The starting design was a nanobody against an endoribonuclease. The structures and binding effects described here, however plausible, are computed predictions and not measurements.

Target: MSLMSNRNNISSGSEWEAKIGYSRAVRMGQLVSVSGTTASGPDGPVGGNDLGEQTREALRRIEAALTEAGASATDVIRTRMYLTDMSRWEEAGIAHGEVFGEIRPATTILEVSALIAPALLIEIEADAVIGD

Starting nanobody: QVQLQESGGGLVQAGGSLRLSCAASGYRIENLPTGWYRQAPGKEREFVAAILNERLTLYADSVKGRFTISRDNAKNTVYLQMNSLKPEDTAVYYCAAEDYEDPDYKYWGQGTQVTVSS

This is the structural model for those sequences.
């Protein structure tokens, strides 16, 4: 039995996954890691210039990936929020709190110089541990 | 409504050069990775190159060092400079845009023929 039999790479279906070697999420045993997630879209990010709305959309996508892995937001122990403008952290924090206000994962907020597209204001990653 | 229009294809001698253009409308090329695929007769469509932003480009191994992808955000246009062309580069070249998170946001142009003669 190999280590690969205990691992489930959850795919979004994007061809980019094969091009640069990543998964939407990875489950290994009780551990789930969700890749960095944004509000990206063809008309610009969902939510436009509204950081709170971009945060809500990214979290909705994270919750969908968690569900596909057999987890939920209640299993989340870690979030990291990467902002392009730290002065707006409260907008992101309020949106994060709407999902995680009672769960209260270990959370990091950082400012980064850029995300992959200039209209993106936030990227979020999450780790979860599924209980019994 | 997203549209991608390729131009610049044609017939060229081996060792020559061509520059392809992809004029995009219905989205901003800053928002979706945009690039090029090609399909030779009887073969599957294959990835050629993509540009994600000014610092991030990706090339198929078969074209590295010979092809250069670039973009002009003001013109909403992506370019493929093809140098040192070989007969093996003969194909229909398609412009494509694809979101890295959601495969439902994948769009194709109509294609432009590139023919490289010996």
């Amino acid at each position: 039995m190999s280590l690969m039999s205990n691992r489930n790479n959850i795919s979004s279906g994007s061809e980019w996954e094969a091009k640069i070697g990543y998964s939407r999420a990875v489950r290994m045993g009780q551990l789930v890691s969700v890749s960095g997630t944004t509000a990206s879209g063809p008309d610009g990010p969902v939510g436009g210039n509204d950081l709170g709305e971009q945060t809500r959309e990214a979290l909705r996508r994270i919750e969908a990936a968690l569900t596909e892995a057999g987890a939920s937001a209640t299993d989340v122990i870690r979030t990291r929020m990467y902002l392009t403008d730290m002065s707006r952290w409260e907008e992101a924090g309020i949106a994060h709190g709407e999902v995680f206000g009672e769960i209260r994962p270990a959370t990091t907020i950082l400012e980064v110089s850029a995300l992959i597209a200039p209209a993106l204001l936030i990227e979020i990653e999450a780790d979860a541990v599924i209980g019994d | 409504q997203v549209q991608l229009q390729e131009s610049g294809g044609g017939l060229v001698q081996a060792g020559g050069s061509l520059r392809l253009s992809c004029a995009a409308s219905g989205y901003r090329i800053e928002n979706l990775p945009t690039g090029w695929y090609r399909q030779a007769p009887g073969k599957e469509r294959e990835f050629v190159a993509a540009i994600l932003n000014e610092r991030l480009t990706l090339y198929a191994d078969s074209v590295k060092g010979r092809f250069t992808i670039s973009r002009d955000n003001a013109k909403n246009t992506v370019y493929l400079q093809m140098n040192s062309l070989k007969p093996e580069d003969t194909a229909v070249y398609y412009c494509a845009a694809e979101d890295y998170e959601d495969p439902d946001y994948k769009y194709w142009g109509q294609g432009t023929q590139v023919t490289v003669s010996s």

Residues are numbered sequentially along each chain, not by an antibody scheme. The nanobody's Pro33, Ala50, Leu52, Glu98 and Tyr100 surrounded the target's helical Trp16, while framework Tyr37 hydrogen-bonded to the neighbouring Glu15 and Lys19. CDR1 and Tyr105 of CDR3 rested on the target loop around Pro42, and CDR2 reached the target's Ile116. Binder Glu98, Glu101 and Lys106 formed salt bridges with target Lys19, Arg61 and Glu15, respectively. This design was the first lead, and each candidate was built from the current lead and compared with it.

## Candidate 1: two CDR3 positions

Asp99Ala + Pro103Met underperformed in silico. Asp99 had hydrogen-bonded to the target's Ser14 and Ser40, and Pro103 had lain against its Ser12 and Gly13. Neither replacement kept a steady contact. Losing a polar side chain and a rigid ring together may have loosened CDR3.

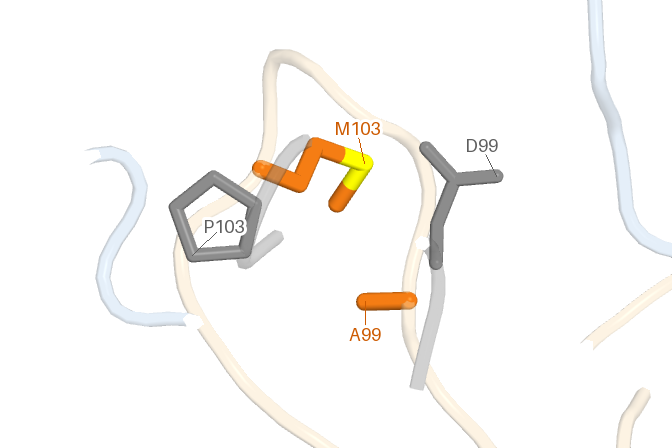
Asp99Ala and Pro103Met, with the old binder overlaid on the new pose, old side chains gray and new ones orange; target residues, blue in these close-ups, are too distant to appear here. In every panel, a dashed line is a polar contact in that particular model; a bond that most other predictions lack is treated as absent in the text.

## Candidate 2: CDR2 and CDR3

With Leu58Phe + Asp99His, the modelled interaction got weaker. Leu58 had touched the target's Lys19, and Asp99 its Ser14 and Ser40. Both replacements were bulkier rings that might have crowded these sites, but no reliable pose emerged to show it.

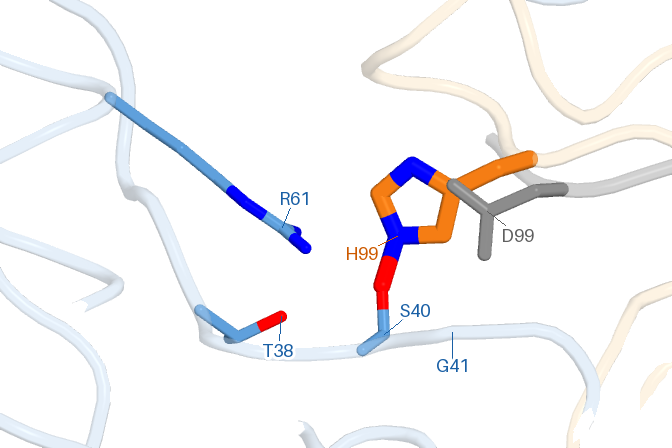
Asp99His beside target Thr38, Ser40, Gly41 and Arg61.

## Candidate 3: CDR1 and CDR3

Tyr27Trp + Glu101Gly + Pro103Ile underperformed the current lead in silico. Glycine could not reproduce Glu101's side-chain hydrogen bonds to target Thr38 or its salt bridge with Arg61. Trp27 only grazed the target's Pro42, where tyrosine had packed, and Ile103 found no lasting partner. Any of these losses could have contributed.

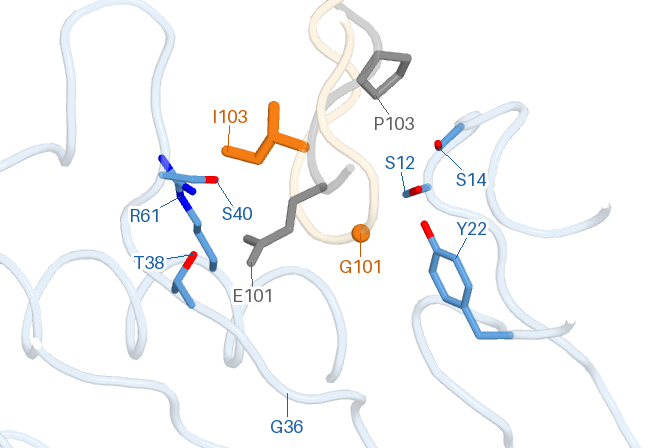
Glu101Gly and Pro103Ile among target residues including Ser12, Thr38 and Arg61.

## Candidate 4: three CDR1 positions

The modelled interaction weakened with Tyr27Arg + Arg28Trp + Leu32Val. Tyr27 and Leu32 had lain against the target's Pro42, which Arg28 just brushed. A charged arginine and a shorter valine may have covered that nonpolar ring less well, though the complex could not be modelled with confidence.

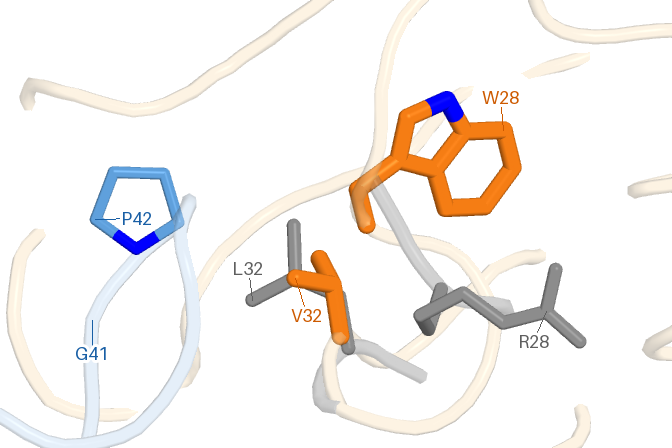
Arg28Trp and Leu32Val near target Gly41 and Pro42.

## Candidate 5: all three CDRs

Pro33Val + Asn53Ser + Glu98Asp outperformed the starting design in silico and became the current lead. Val33 preserved the packing on target Trp16, and Ser53 rested on target Ile116 in place of asparagine's backbone hydrogen bond. The shorter Asp98 gave up the salt bridge to Lys19 and remained near the like-charged Glu15, but hydrogen-bonded to Trp16 through its side chain. Binder Phe47 also gained contact with Trp16, although Leu52 lost it. A better fit around the tryptophan is a plausible explanation, but no single substitution can be credited.

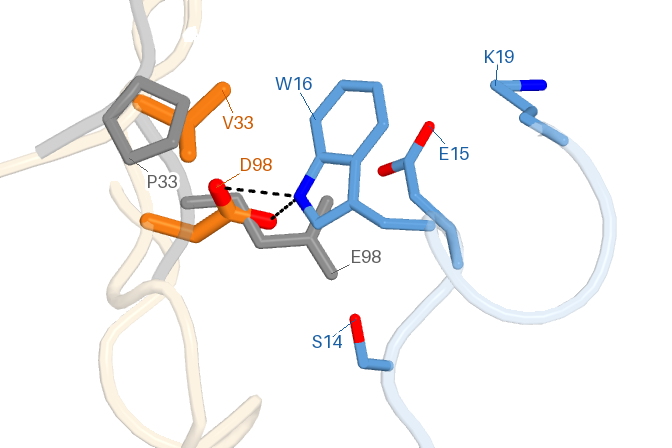
Glu98Asp and Pro33Val with target Ser14, Glu15, Trp16 and Lys19.

## Candidate 6: along CDR3

Glu101Met + Pro103Gly + Tyr105Phe underperformed by a wide margin in silico, leaving no dependable pose. Methionine lacked the carboxylate that had engaged target Thr38 and Arg61, and glycine removed the ring lying on target Gly13 and Ser14. Phenylalanine kept the aromatic ring that had met target Pro42. Lost polar contacts and a more flexible loop may have compounded each other.

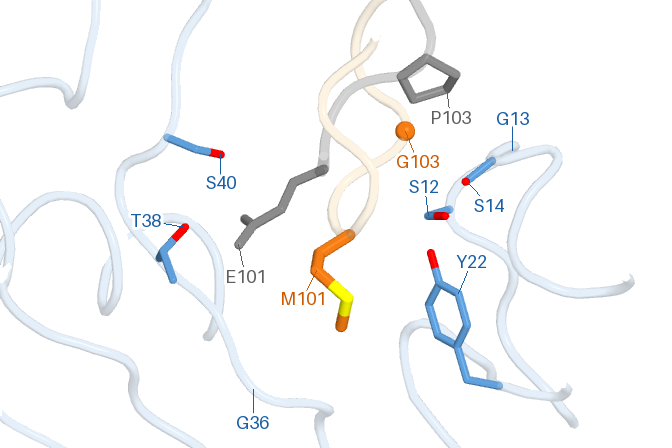
Glu101Met and Pro103Gly near target residues including Gly13, Ser14 and Thr38.

## Candidate 7: CDR2 and position 100

The modelled interaction got much weaker with Leu52Gly + Ser53Arg + Tyr100Arg. Ser53 and Tyr100 had packed against the target's Ile116, with Leu52 at its fringe. The new arrangement was uncertain, but two long, charged side chains would be expected to suit this hydrophobic spot poorly.

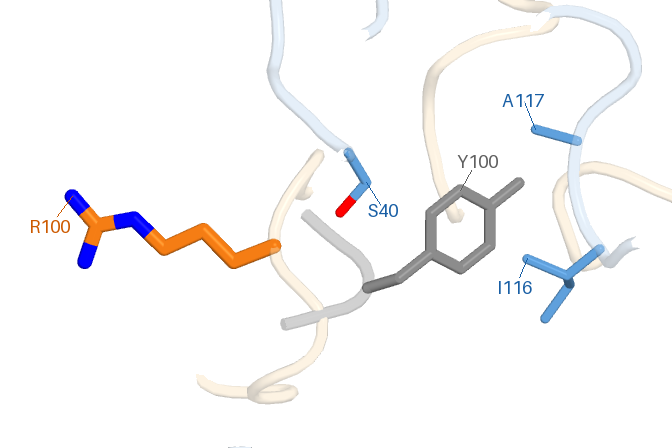
Tyr100Arg, overlaid on the earlier design's pose, with target Ser40, Ile116 and Ala117.

## Candidate 8: position 53

Ser53Leu alone underperformed in silico. Leucine touched the target's Ile116 just as serine had, and binder Tyr100 even gained a backbone hydrogen bond to target Tyr22. The contacts do not explain the decline, though it suggests that position 53 favors a small or polar side chain.

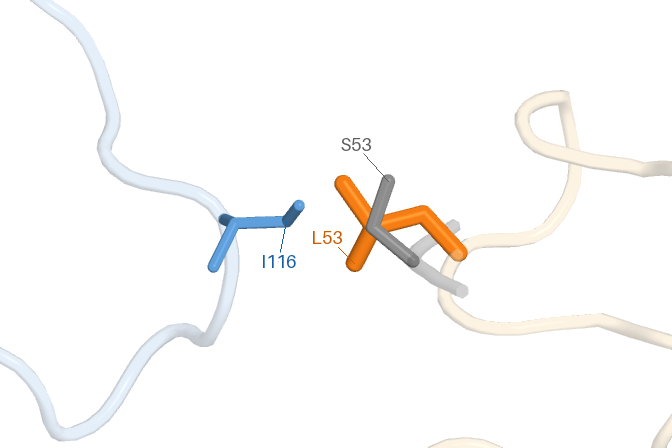
Ser53Leu next to target Ile116.

## Candidate 9: two CDR1 positions

For Gly26Ser + Val33Glu, the modelled interaction was far weaker. Gly26 had only skimmed the target's Asp43, whereas Val33 had sat on Trp16. No trustworthy pose was obtained, but a carboxylate against that indole ring, near the target's acidic Glu15, is a likely liability.

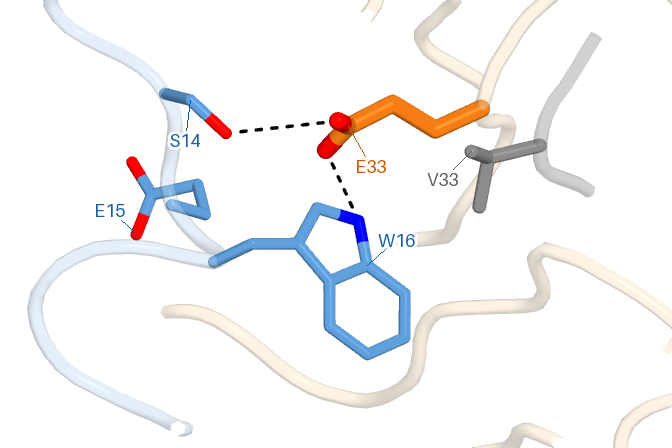
Val33Glu with target Ser14, Glu15 and Trp16.

## Candidate 10: positions 32 and 100

Leu32Tyr + Tyr100Phe left the modelled interaction essentially unchanged, and the current lead stayed. Tyr32 exchanged leucine's packing on target Pro42 for hydrogen bonds to the backbone of Pro42 and Gly44. Phe100 still lay on target Ile116, suggesting that the ring mattered more than the hydroxyl. Binder Asn31 added contacts with target Ala117 and Ala119, without a net predicted benefit.

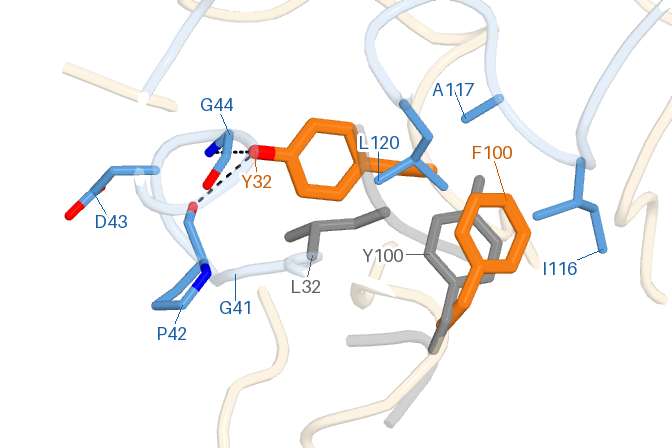
Leu32Tyr and Tyr100Phe among target residues including Pro42, Gly44 and Ile116.

## Candidate 11: positions 27, 103 and 105

In silico, Tyr27Phe + Pro103Leu + Tyr105Pro underperformed severely. Tyr27 had been marginal at the target's Pro42, but Tyr105 had packed there, and Pro103 on target Gly13 and Ser14. Removing one proline and introducing another may have reshaped CDR3; the pose was too uncertain to tell.

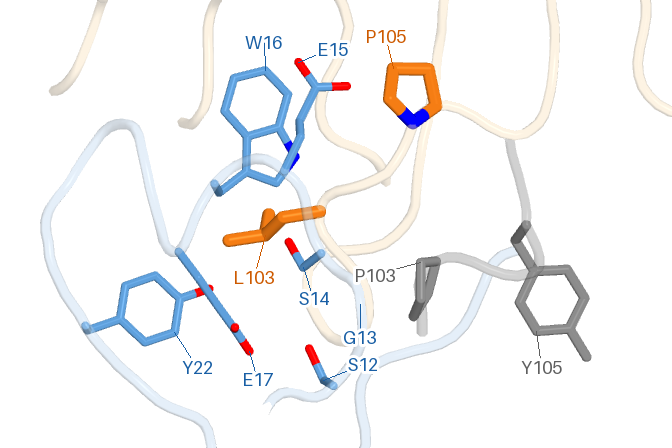
Pro103Leu and Tyr105Pro, overlaid on the earlier design's pose, near target residues including Gly13, Ser14 and Trp16.

## Candidate 12: positions 56 and 107

The modelled interaction got stronger with Leu56Ile + Tyr107Lys, and both substitutions were carried forward. Neither original residue had a steady target contact. Ile56 now just reached target Ile116, Lys107 still had no partner, and binder Tyr100 gained packing on target Ser40. These small changes hardly account for the gain, which may have been indirect.

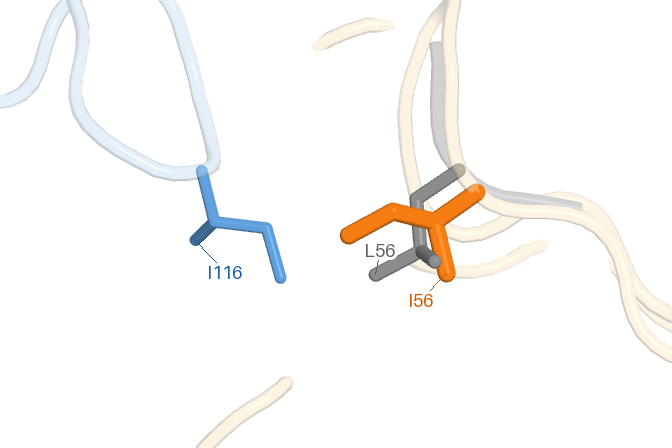
Leu56Ile near target Ile116.

## Candidate 13: positions 32, 98 and 99

Leu32Tyr + Asp98Asn + Asp99Pro underperformed the current lead in silico. Tyr32 turned a glancing contact with target Pro42 into packing and a hydrogen bond to its backbone. Asn98 removed the charge near target Glu15 but lost the hydrogen bond and most of the contact with Trp16. Pro99 lay on target Gly41 and Pro42 without aspartate's bond to Ser40. The losses apparently outweighed the gains.

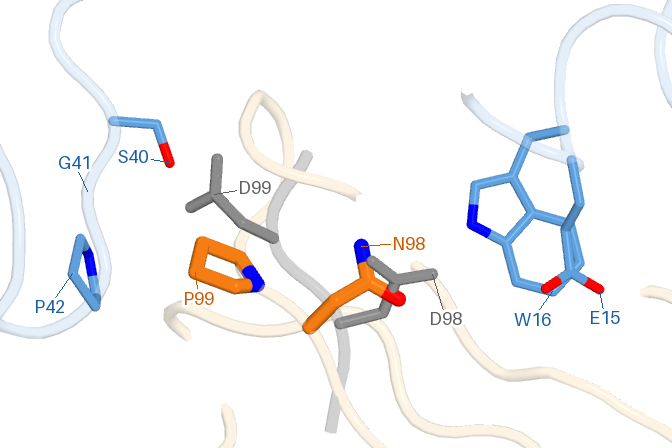
Asp98Asn and Asp99Pro with target Glu15, Trp16, Ser40, Gly41 and Pro42.

## Candidate 14: positions 32, 56 and 98

Leu32Phe + Ile56Glu + Asp98Pro made the modelled interaction much weaker, and no convincing pose remained. Leu32 had lightly touched target Gly41 and Pro42, and Ile56 the hydrophobic Ile116, an unpromising neighbour for glutamate. Proline could not supply Asp98's side-chain hydrogen bond to target Trp16 and may also have distorted CDR3.

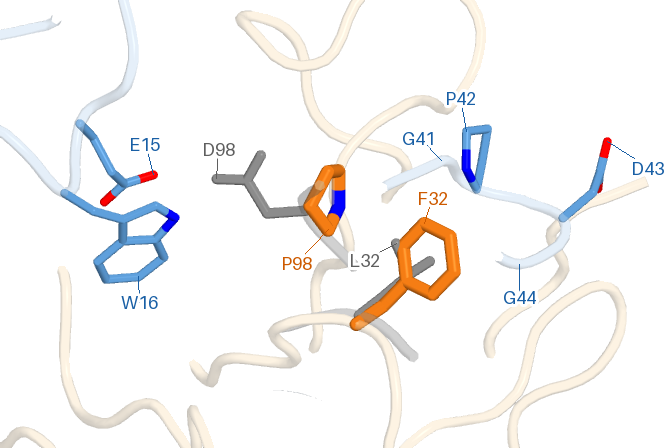
Leu32Phe and Asp98Pro, overlaid on the earlier design's pose, near target residues including Trp16 and Pro42.

## Candidate 15: position 105

Tyr105His outperformed the current lead in silico and replaced it. The smaller ring kept the packing on target Pro42, while binder Gln1 gained a backbone hydrogen bond to Asp43 and Tyr27 settled onto Asp43 and Gly44. Binder Asp99 and Tyr100 lost contacts with target Ser40, and Glu101 lost a hydrogen bond to Thr38. Histidine may have let the target loop sit closer to CDR1.

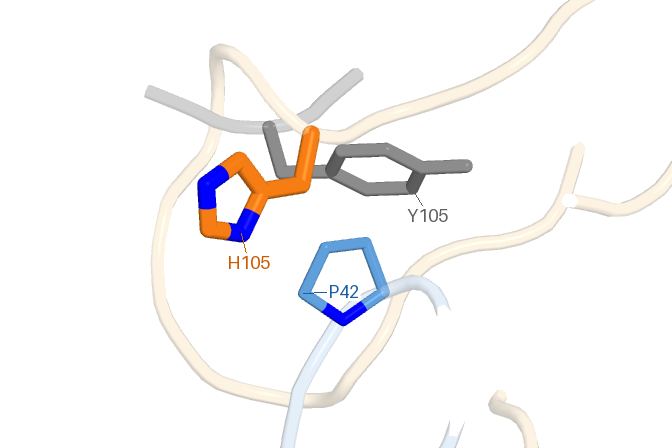
Tyr105His against target Pro42.

## The resulting design

Candidate 15 was the best design overall, carrying Pro33Val + Asn53Ser + Leu56Ile + Glu98Asp + Tyr105His + Tyr107Lys. It far outperformed the start in silico, and its interface was predicted with moderate confidence.

Final nanobody: QVQLQESGGGLVQAGGSLRLSCAASGYRIENLVTGWYRQAPGKEREFVAAILSERITLYADSVKGRFTISRDNAKNTVYLQMNSLKPEDTAVYYCAADDYEDPDHKKWGQGTQVTVSS

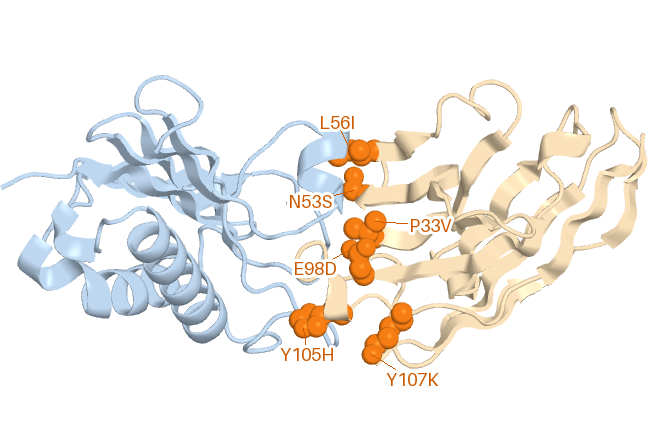
The whole final complex, with the target pale blue, the binder pale orange and the side chains that differ from the start as orange spheres.

## What this target wants

The predictions favor enclosing the target's Trp16 with nonpolar side chains at binder positions 33, 47, 50, 52 and 58, together with a hydrogen bond from Asp98. Beside it, target Glu15 pairs with the binder's Tyr37 and Lys106. At target Ile116, they favor serine over leucine at position 53 and an aromatic ring at 100. The target's Pro42 loop suits histidine over tyrosine at 105, supported by Tyr27 and Asp99.

They argue against charge at binder positions 33, 53, 56 and 100, and against replacing Asp99, Glu101 or Pro103, or putting asparagine or proline at 98. These cautions are tentative, since each such substitution was tested only alongside others. Extra contacts alone did not reliably strengthen the modelled interaction.